Side-chain replacements in a minibinder against NADH-quinone oxidoreductase subunit C

The target is bacterial NADH-quinone oxidoreductase subunit C: MHNQLGQDTVVVSKSVIFELARLLRDDPELKYNYLMDLTAVDRYTRKPRFEVVYHFLSLEYNTRVRVKVPVGEPEPEVESLTPLWKIANWLERETYDMFGIKFRNHPDLRRLLLYPEFQGHPLRKDYPVTGRQPLVGPKDPQA

The starting binder is: SMFQRALEIFLMRFRKFKRKLSKREGGNVHTDVVVERAKPGVLFIAIAFSDKNGNQRVSFSNYFGSDVSPAAVKRRAERSMQ

In silico complex, binder last:
Amino acid sequence: MHNQLGQDTVVVSKSVIFELARLLRDDPELKYNYLMDLTAVDRYTRKPRFEVVYHFLSLEYNTRVRVKVPVGEPEPEVESLTPLWKIANWLERETYDMFGIKFRNHPDLRRLLLYPEFQGHPLRKDYPVTGRQPLVGPKDPQA
Amino acid sequence: SMFQRALEIFLMRFRKFKRKLSKREGGNVHTDVVVERAKPGVLFIAIAFSDKNGNQRVSFSNYFGSDVSPAAVKRRAERSMQ
């Protein structure tokens, strides 16, 4: 452990992520029962272009693991982890909002931080610098 | 050594992942081990599991402080994966 200089990192195909996440959470020798973070990276010129990044914590064993899932375009998509962690609902909506990565079987996948009429995904590296948006914002300011 | 203990724990965690995932894939197919000297005193170690069609499904990796040769570590890891 003191000889490890980084985080244990697992790269998995999107076809395996749900089964791996279930194993991480439920296996009595792993017990990664805490989803600490879920986000993405736009590698722009690389294929696959996107990478969904998860950070899991086992409170019982005080261990962490970073999981990366390569996701390609034109329709970036990965299985939702909302069946395993309720917090994934919010985190996946944020990631969808910022990167346009869809989460299959998410119960309510819609923009979280940006208003519904917002065009594009601002953390993509090819997002236009002008960034003009429709003048019509949310119909309800509290939405 | 502290490196050898850290390596054993790393290999044990990967074997648990491989065992549990391969039961769902219907059998073992192939494990590839990559060990590279990232810089003096630092090794990068990655272990990949492929399904029966040769598609890589999982890669498990970390960086370790060690002066042990990459070839010796690779042989140790490959033996542990059998």

All structures and binding outcomes described here come from computational prediction, not from measurement.

The first round applies F60Y/F64P/G65K to the starting binder, the initial reference. In its third strand, F60 touches target D8 and V10, F64 touches target Q4, and G65 hydrogen-bonds through its backbone to target N3. The variant ranks far worse and has no reliable pose. Proline may disrupt the strand, although its effect is not isolated.

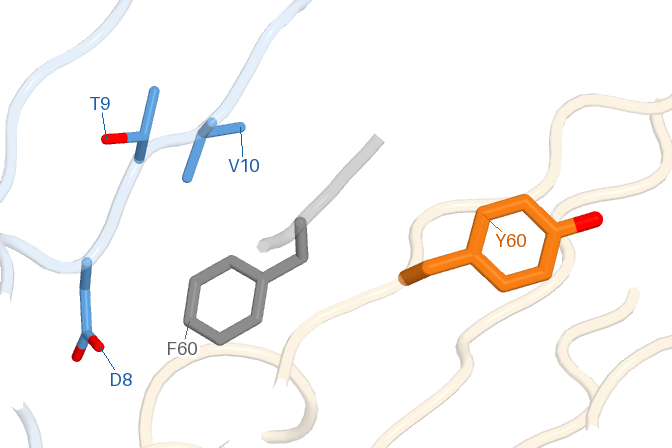
F60Y overlaid on the reference pose, with the old side chain gray, the new one orange, and target D8, T9 and V10 blue. Dashes in these pictures mark polar contacts in a single prediction; the text goes by what most predictions agree on, which may be fewer bonds.

Round two, N62Q, lengthens a strand residue that hydrogen-bonds to target Q4 and D8. The predicted loss is large, and the binder's placement becomes uncertain. Since the amide is retained, its reach probably matters.

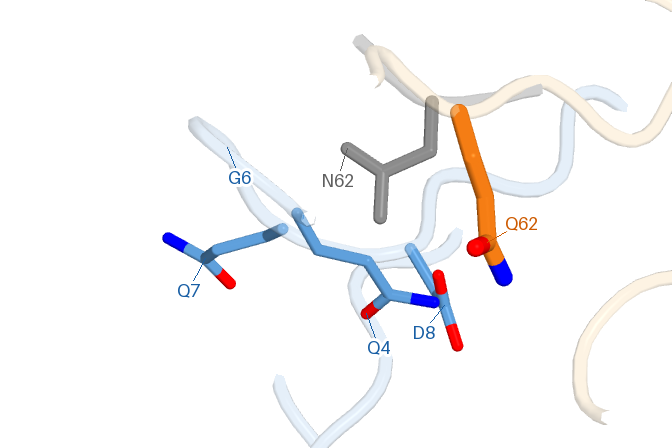
N62Q overlaid on the reference pose near target Q4 and D8.

Round three repeats that replacement within M2Y/K16N/N62Q. In the binder's first helix, M2 touches target H2 and K16 forms a salt bridge with target E29. The combination ranks far lower, with no dependable pose, and N62Q alone could account for this.

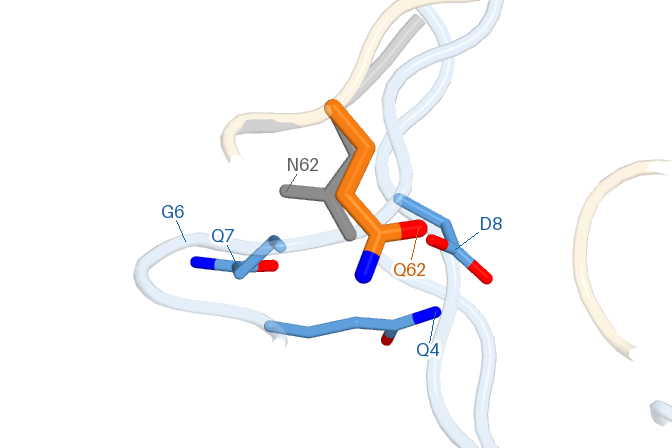
N62Q overlaid beside target Q4, G6, Q7 and D8.

In round four, L21V/F60W/F64Y alters a helix contact with target V16 and the strand contacts with target D8, V10 and Q4. It is predicted to be strongly deleterious. No convincing complex emerges, so crowding by tryptophan is only a possibility.

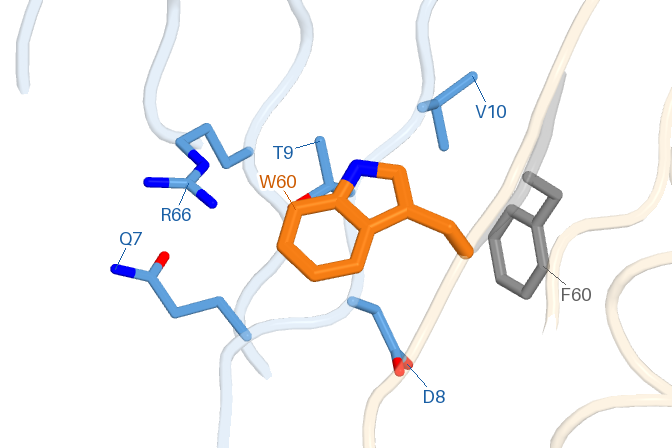
F60W overlaid beside target D8, T9 and V10.

Round five tests F3N/A6S/K20A. Binder F3 and A6 graze the target's N-terminus, while K20 lies against target L23 and pairs with target D27. The variant ranks far worse and cannot be placed reliably. Alanine may leave target L23 uncovered, or the polar replacements may weaken the helix.

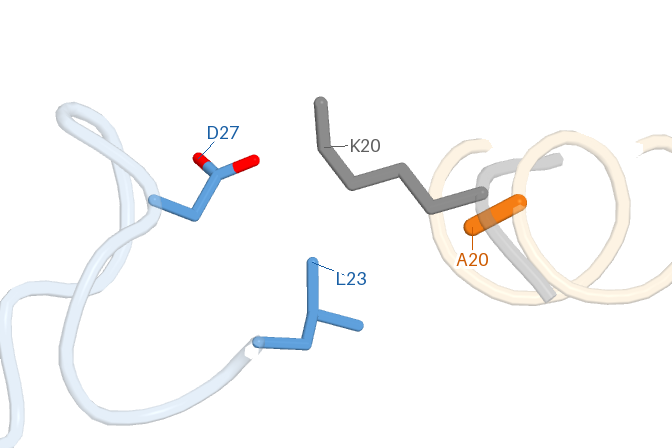
K20A overlaid beside target L23 and D27.

Round six, N62S, shortens the side chain that bonds to target Q4 and D8. This is a predicted loss, though smaller than with glutamine. The pose is again uncertain, but the two results suggest that asparagine has the length this polar site needs.

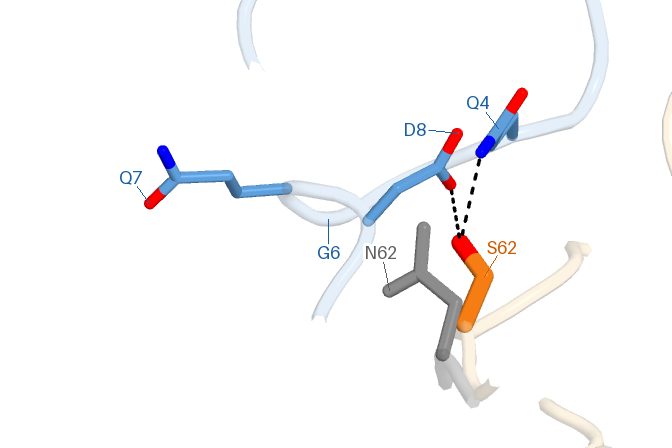
N62S with target Q4, G6, Q7 and D8.

Round seven introduces R13H/R24H/S59L. The helix arginines form salt bridges with target D8 and E19 respectively, and S59 pairs with the backbone of target V11. The design ranks far lower, without a trustworthy pose. Histidine, shorter and mostly uncharged, probably cannot sustain those bridges, though leucine may also contribute.

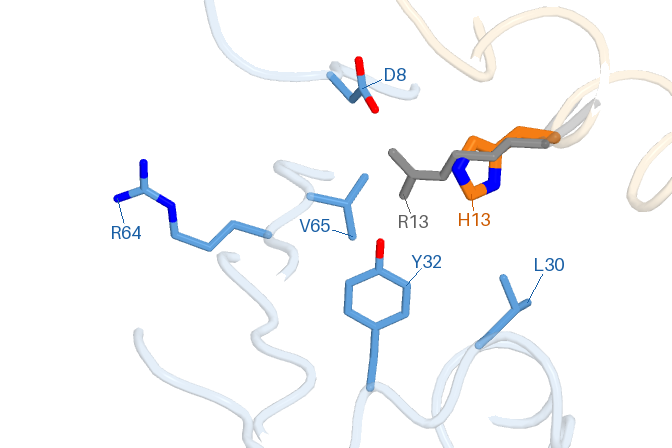
R13H overlaid beside target D8, L30 and Y32.

Round eight changes only the strand partner of target V11, through S59F. A large predicted loss follows, with no settled placement. Serine's backbone contact does not explain this; perhaps the ring is too bulky for the paired strands.

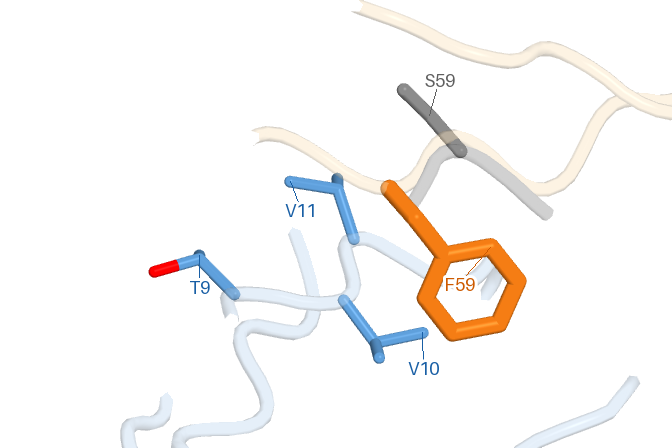
S59F overlaid beside target T9, V10 and V11.

In round nine, R57L replaces a strand residue that pairs with the backbone of target S13 and hydrogen-bonds to target S15. It ranks far better and becomes the reference. Leucine keeps only the backbone pairing, while elsewhere binder K16 gains a salt bridge to target D27, binder R24 bonds to the backbone of target S15, and binder F60 reaches target L20. Removing the long, charged side chain may let helix and strand settle more favorably.

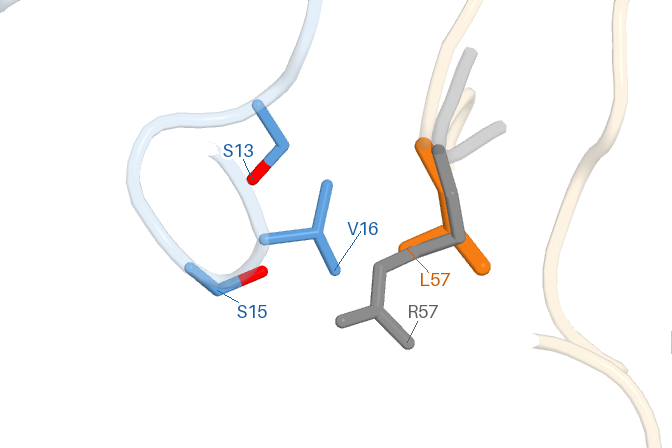
R57L with target S13, S15 and V16.

Round ten applies V58L/F60I/G65R along the same strand. V58 touches target V12, F60 touches target V10 and L20, and G65 pairs with target N3. The predicted gain is large, and all three are carried forward. L58 spans target V10, V12 and L20, I60 meets target D8 and V10, and R65 adds contact with target L5 and a bond to the backbone of target H2. Better hydrophobic fit is plausible, but no single replacement can be credited.

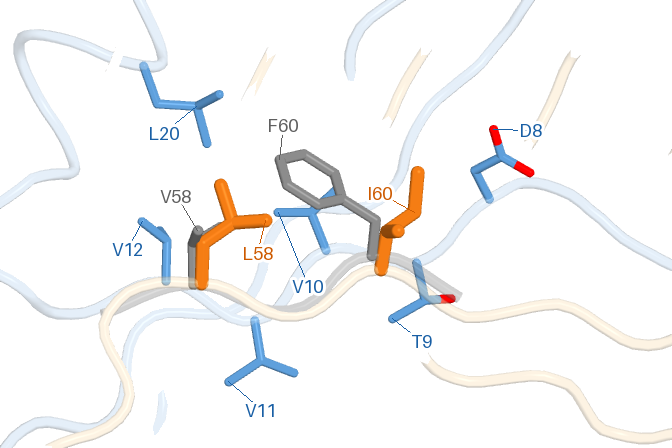
V58L and F60I with target D8, V10, V12 and L20.

Round eleven tests R24L/S59R/I60V, where R24 now only brushes target S15, S59 pairs with target V11, and I60 contacts target D8 and V10. The variant ranks far worse. L24 touches target E19 and R59 keeps the backbone pairing, but V60 loses target D8, and binder L21 loses target E19 and L20. Thinner packing may be responsible.

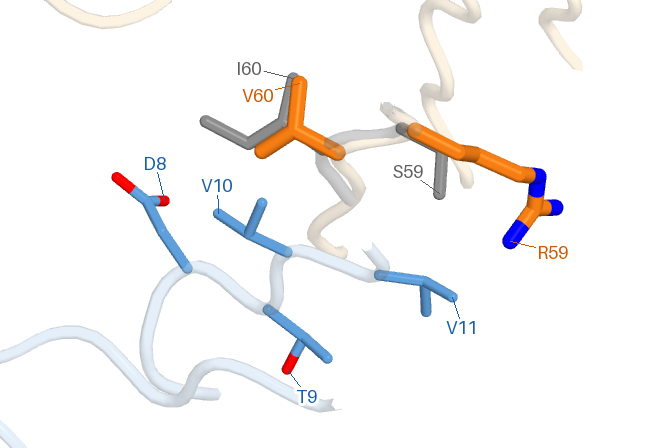
S59R and I60V with target D8, V10 and V11.

In round twelve, R13V/K16E/N62D changes R13 and N62, both bonded to target D8, and K16, which bridges target D27 and E29. It is predicted to be strongly deleterious and yields no credible pose. The new carboxylates are probably repelled by these acidic residues.

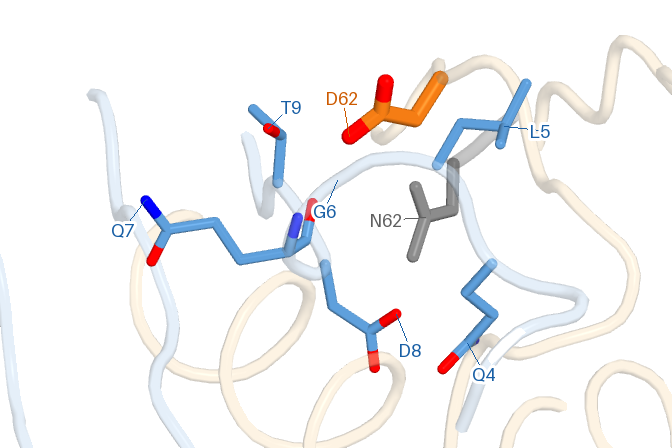
N62D overlaid on the reference pose near target Q4 and D8.

Round thirteen introduces M2Y/F10I/L21E. M2 skims target H2 and N3, F10 rests on target D8, and L21 contacts target V16, E19, L20 and L23. The design ranks far lower. Y2 lies against target H2, but I10 hardly reaches target D8 and E21 has no stable partner. Glutamate likely suits this largely nonpolar patch poorly, especially beside target E19.

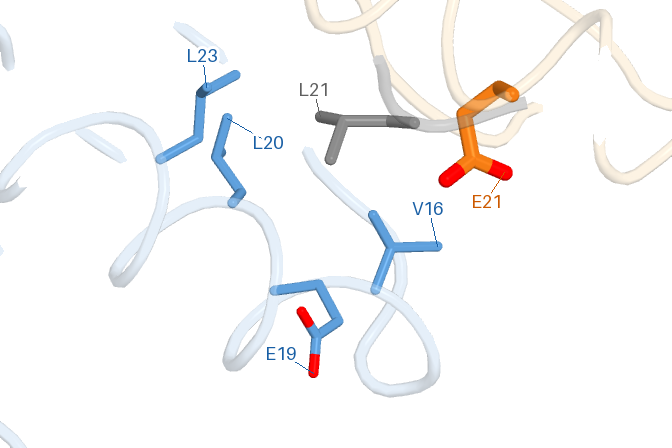
L21E with target V16, E19, L20 and L23.

Round fourteen applies F14A/K20L/N55K. Of the old residues, only K20 has a steady contact, with target L23. The variant ranks higher and becomes the reference. Binder L20 covers target E19, L20 and L23, while A14 has no lasting contact and K55, in a loop, grazes target S13. Leucine's broader packing on the target helix is the likeliest cause, though it is not tested alone.

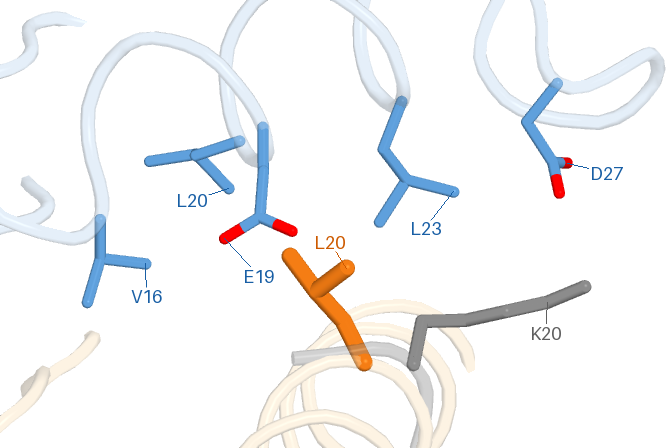
K20L with target E19, L20, L23 and D27.

Round fifteen tests R13V/F17Y/L21F. R13 bridges target D8 and touches target L30, F17 sits among target V10, L20, L23 and L24, and L21 meets target V16. The result is a predicted loss. Both new rings keep their predecessors' partners, whereas V13 gives up the salt bridge. That loss, or a hydroxyl in nonpolar surroundings, could be the reason.

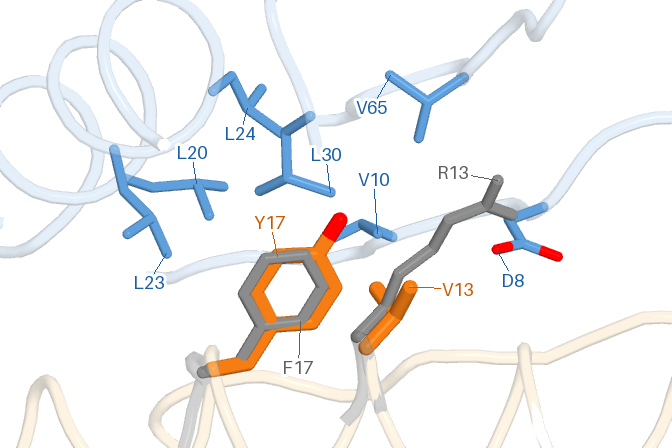
F17Y and R13V with target D8, V10, L20, L23, L24 and L30.

In round sixteen, Q56E puts a charge on a loop residue in marginal contact with target S13. It is predicted to be neutral, and the reference stands. Glutamate remains just as peripheral, which probably explains the tolerance.

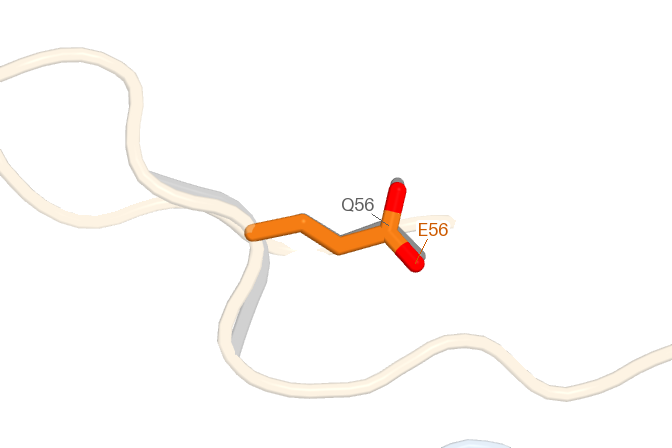
Q56E, with no target residue near enough to be drawn.

Round seventeen introduces F10Q/F17Y/F64L. F10 now only brushes target D8, F17 occupies the nonpolar patch around target L20, and F64 rests on target Q4. The variant ranks worse. Q10 and Y17 keep the same partners, but L64 merely skims target L5 and G6, and binder V42 loses target L5. Looser strand packing may contribute, as may the tyrosine shared with round fifteen.

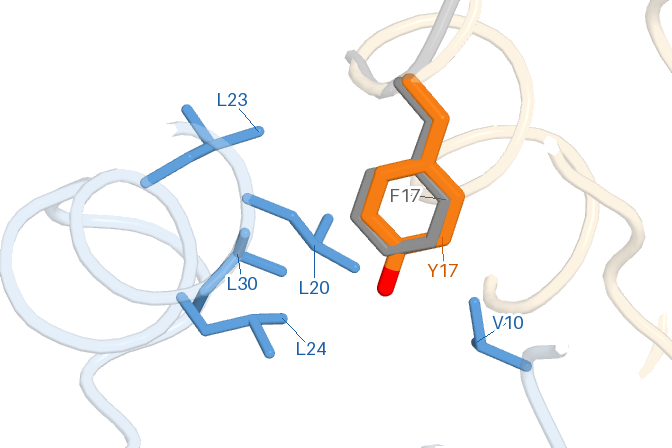
F17Y with target V10, L20, L23 and L24.

The best design is that of round fourteen, which carries F14A/K20L/N55K/R57L/V58L/F60I/G65R and ranks far better than the start: SMFQRALEIFLMRARKFKRLLSKREGGNVHTDVVVERAKPGVLFIAIAFSDKNGKQLLSISNYFRSDVSPAAVKRRAERSMQ

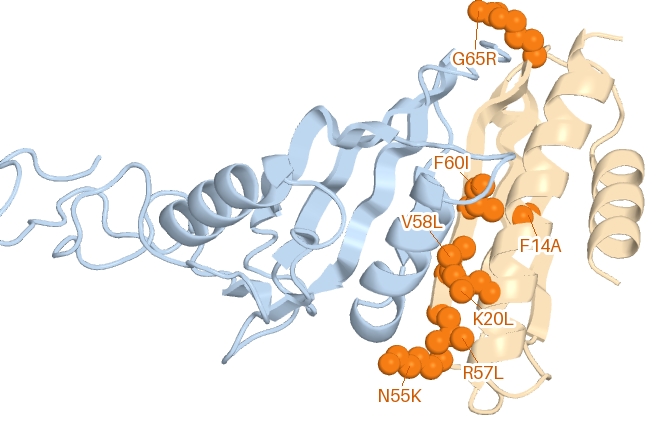
The final complex, with the target pale blue, the binder pale orange, and side chains that differ from the start as orange spheres.

Against this target, the predictions favor a binder strand whose positions 57, 59 and 61 pair with the backbone of target S13, V11 and T9. They prefer leucine to arginine at 57, a small serine at 59, and asparagine at 62 facing target D8. Aliphatic L58 and I60, lying over target V10, are favored as a group with R65. On the binder helix, they favor nonpolar F17, L20 and L21 against the patch formed by target V16, L20, L23 and L24, flanked by positive R13, K16 and R24 facing target D8, D27, E29 and E19.

The predictions most directly disfavor phenylalanine at binder position 59 and glutamine or serine at 62. On the weaker evidence of combined replacements, they also argue against acidic residues at 16, 21 or 62, tyrosine at 17, larger aromatics at 60, and the loss of R13 or F64.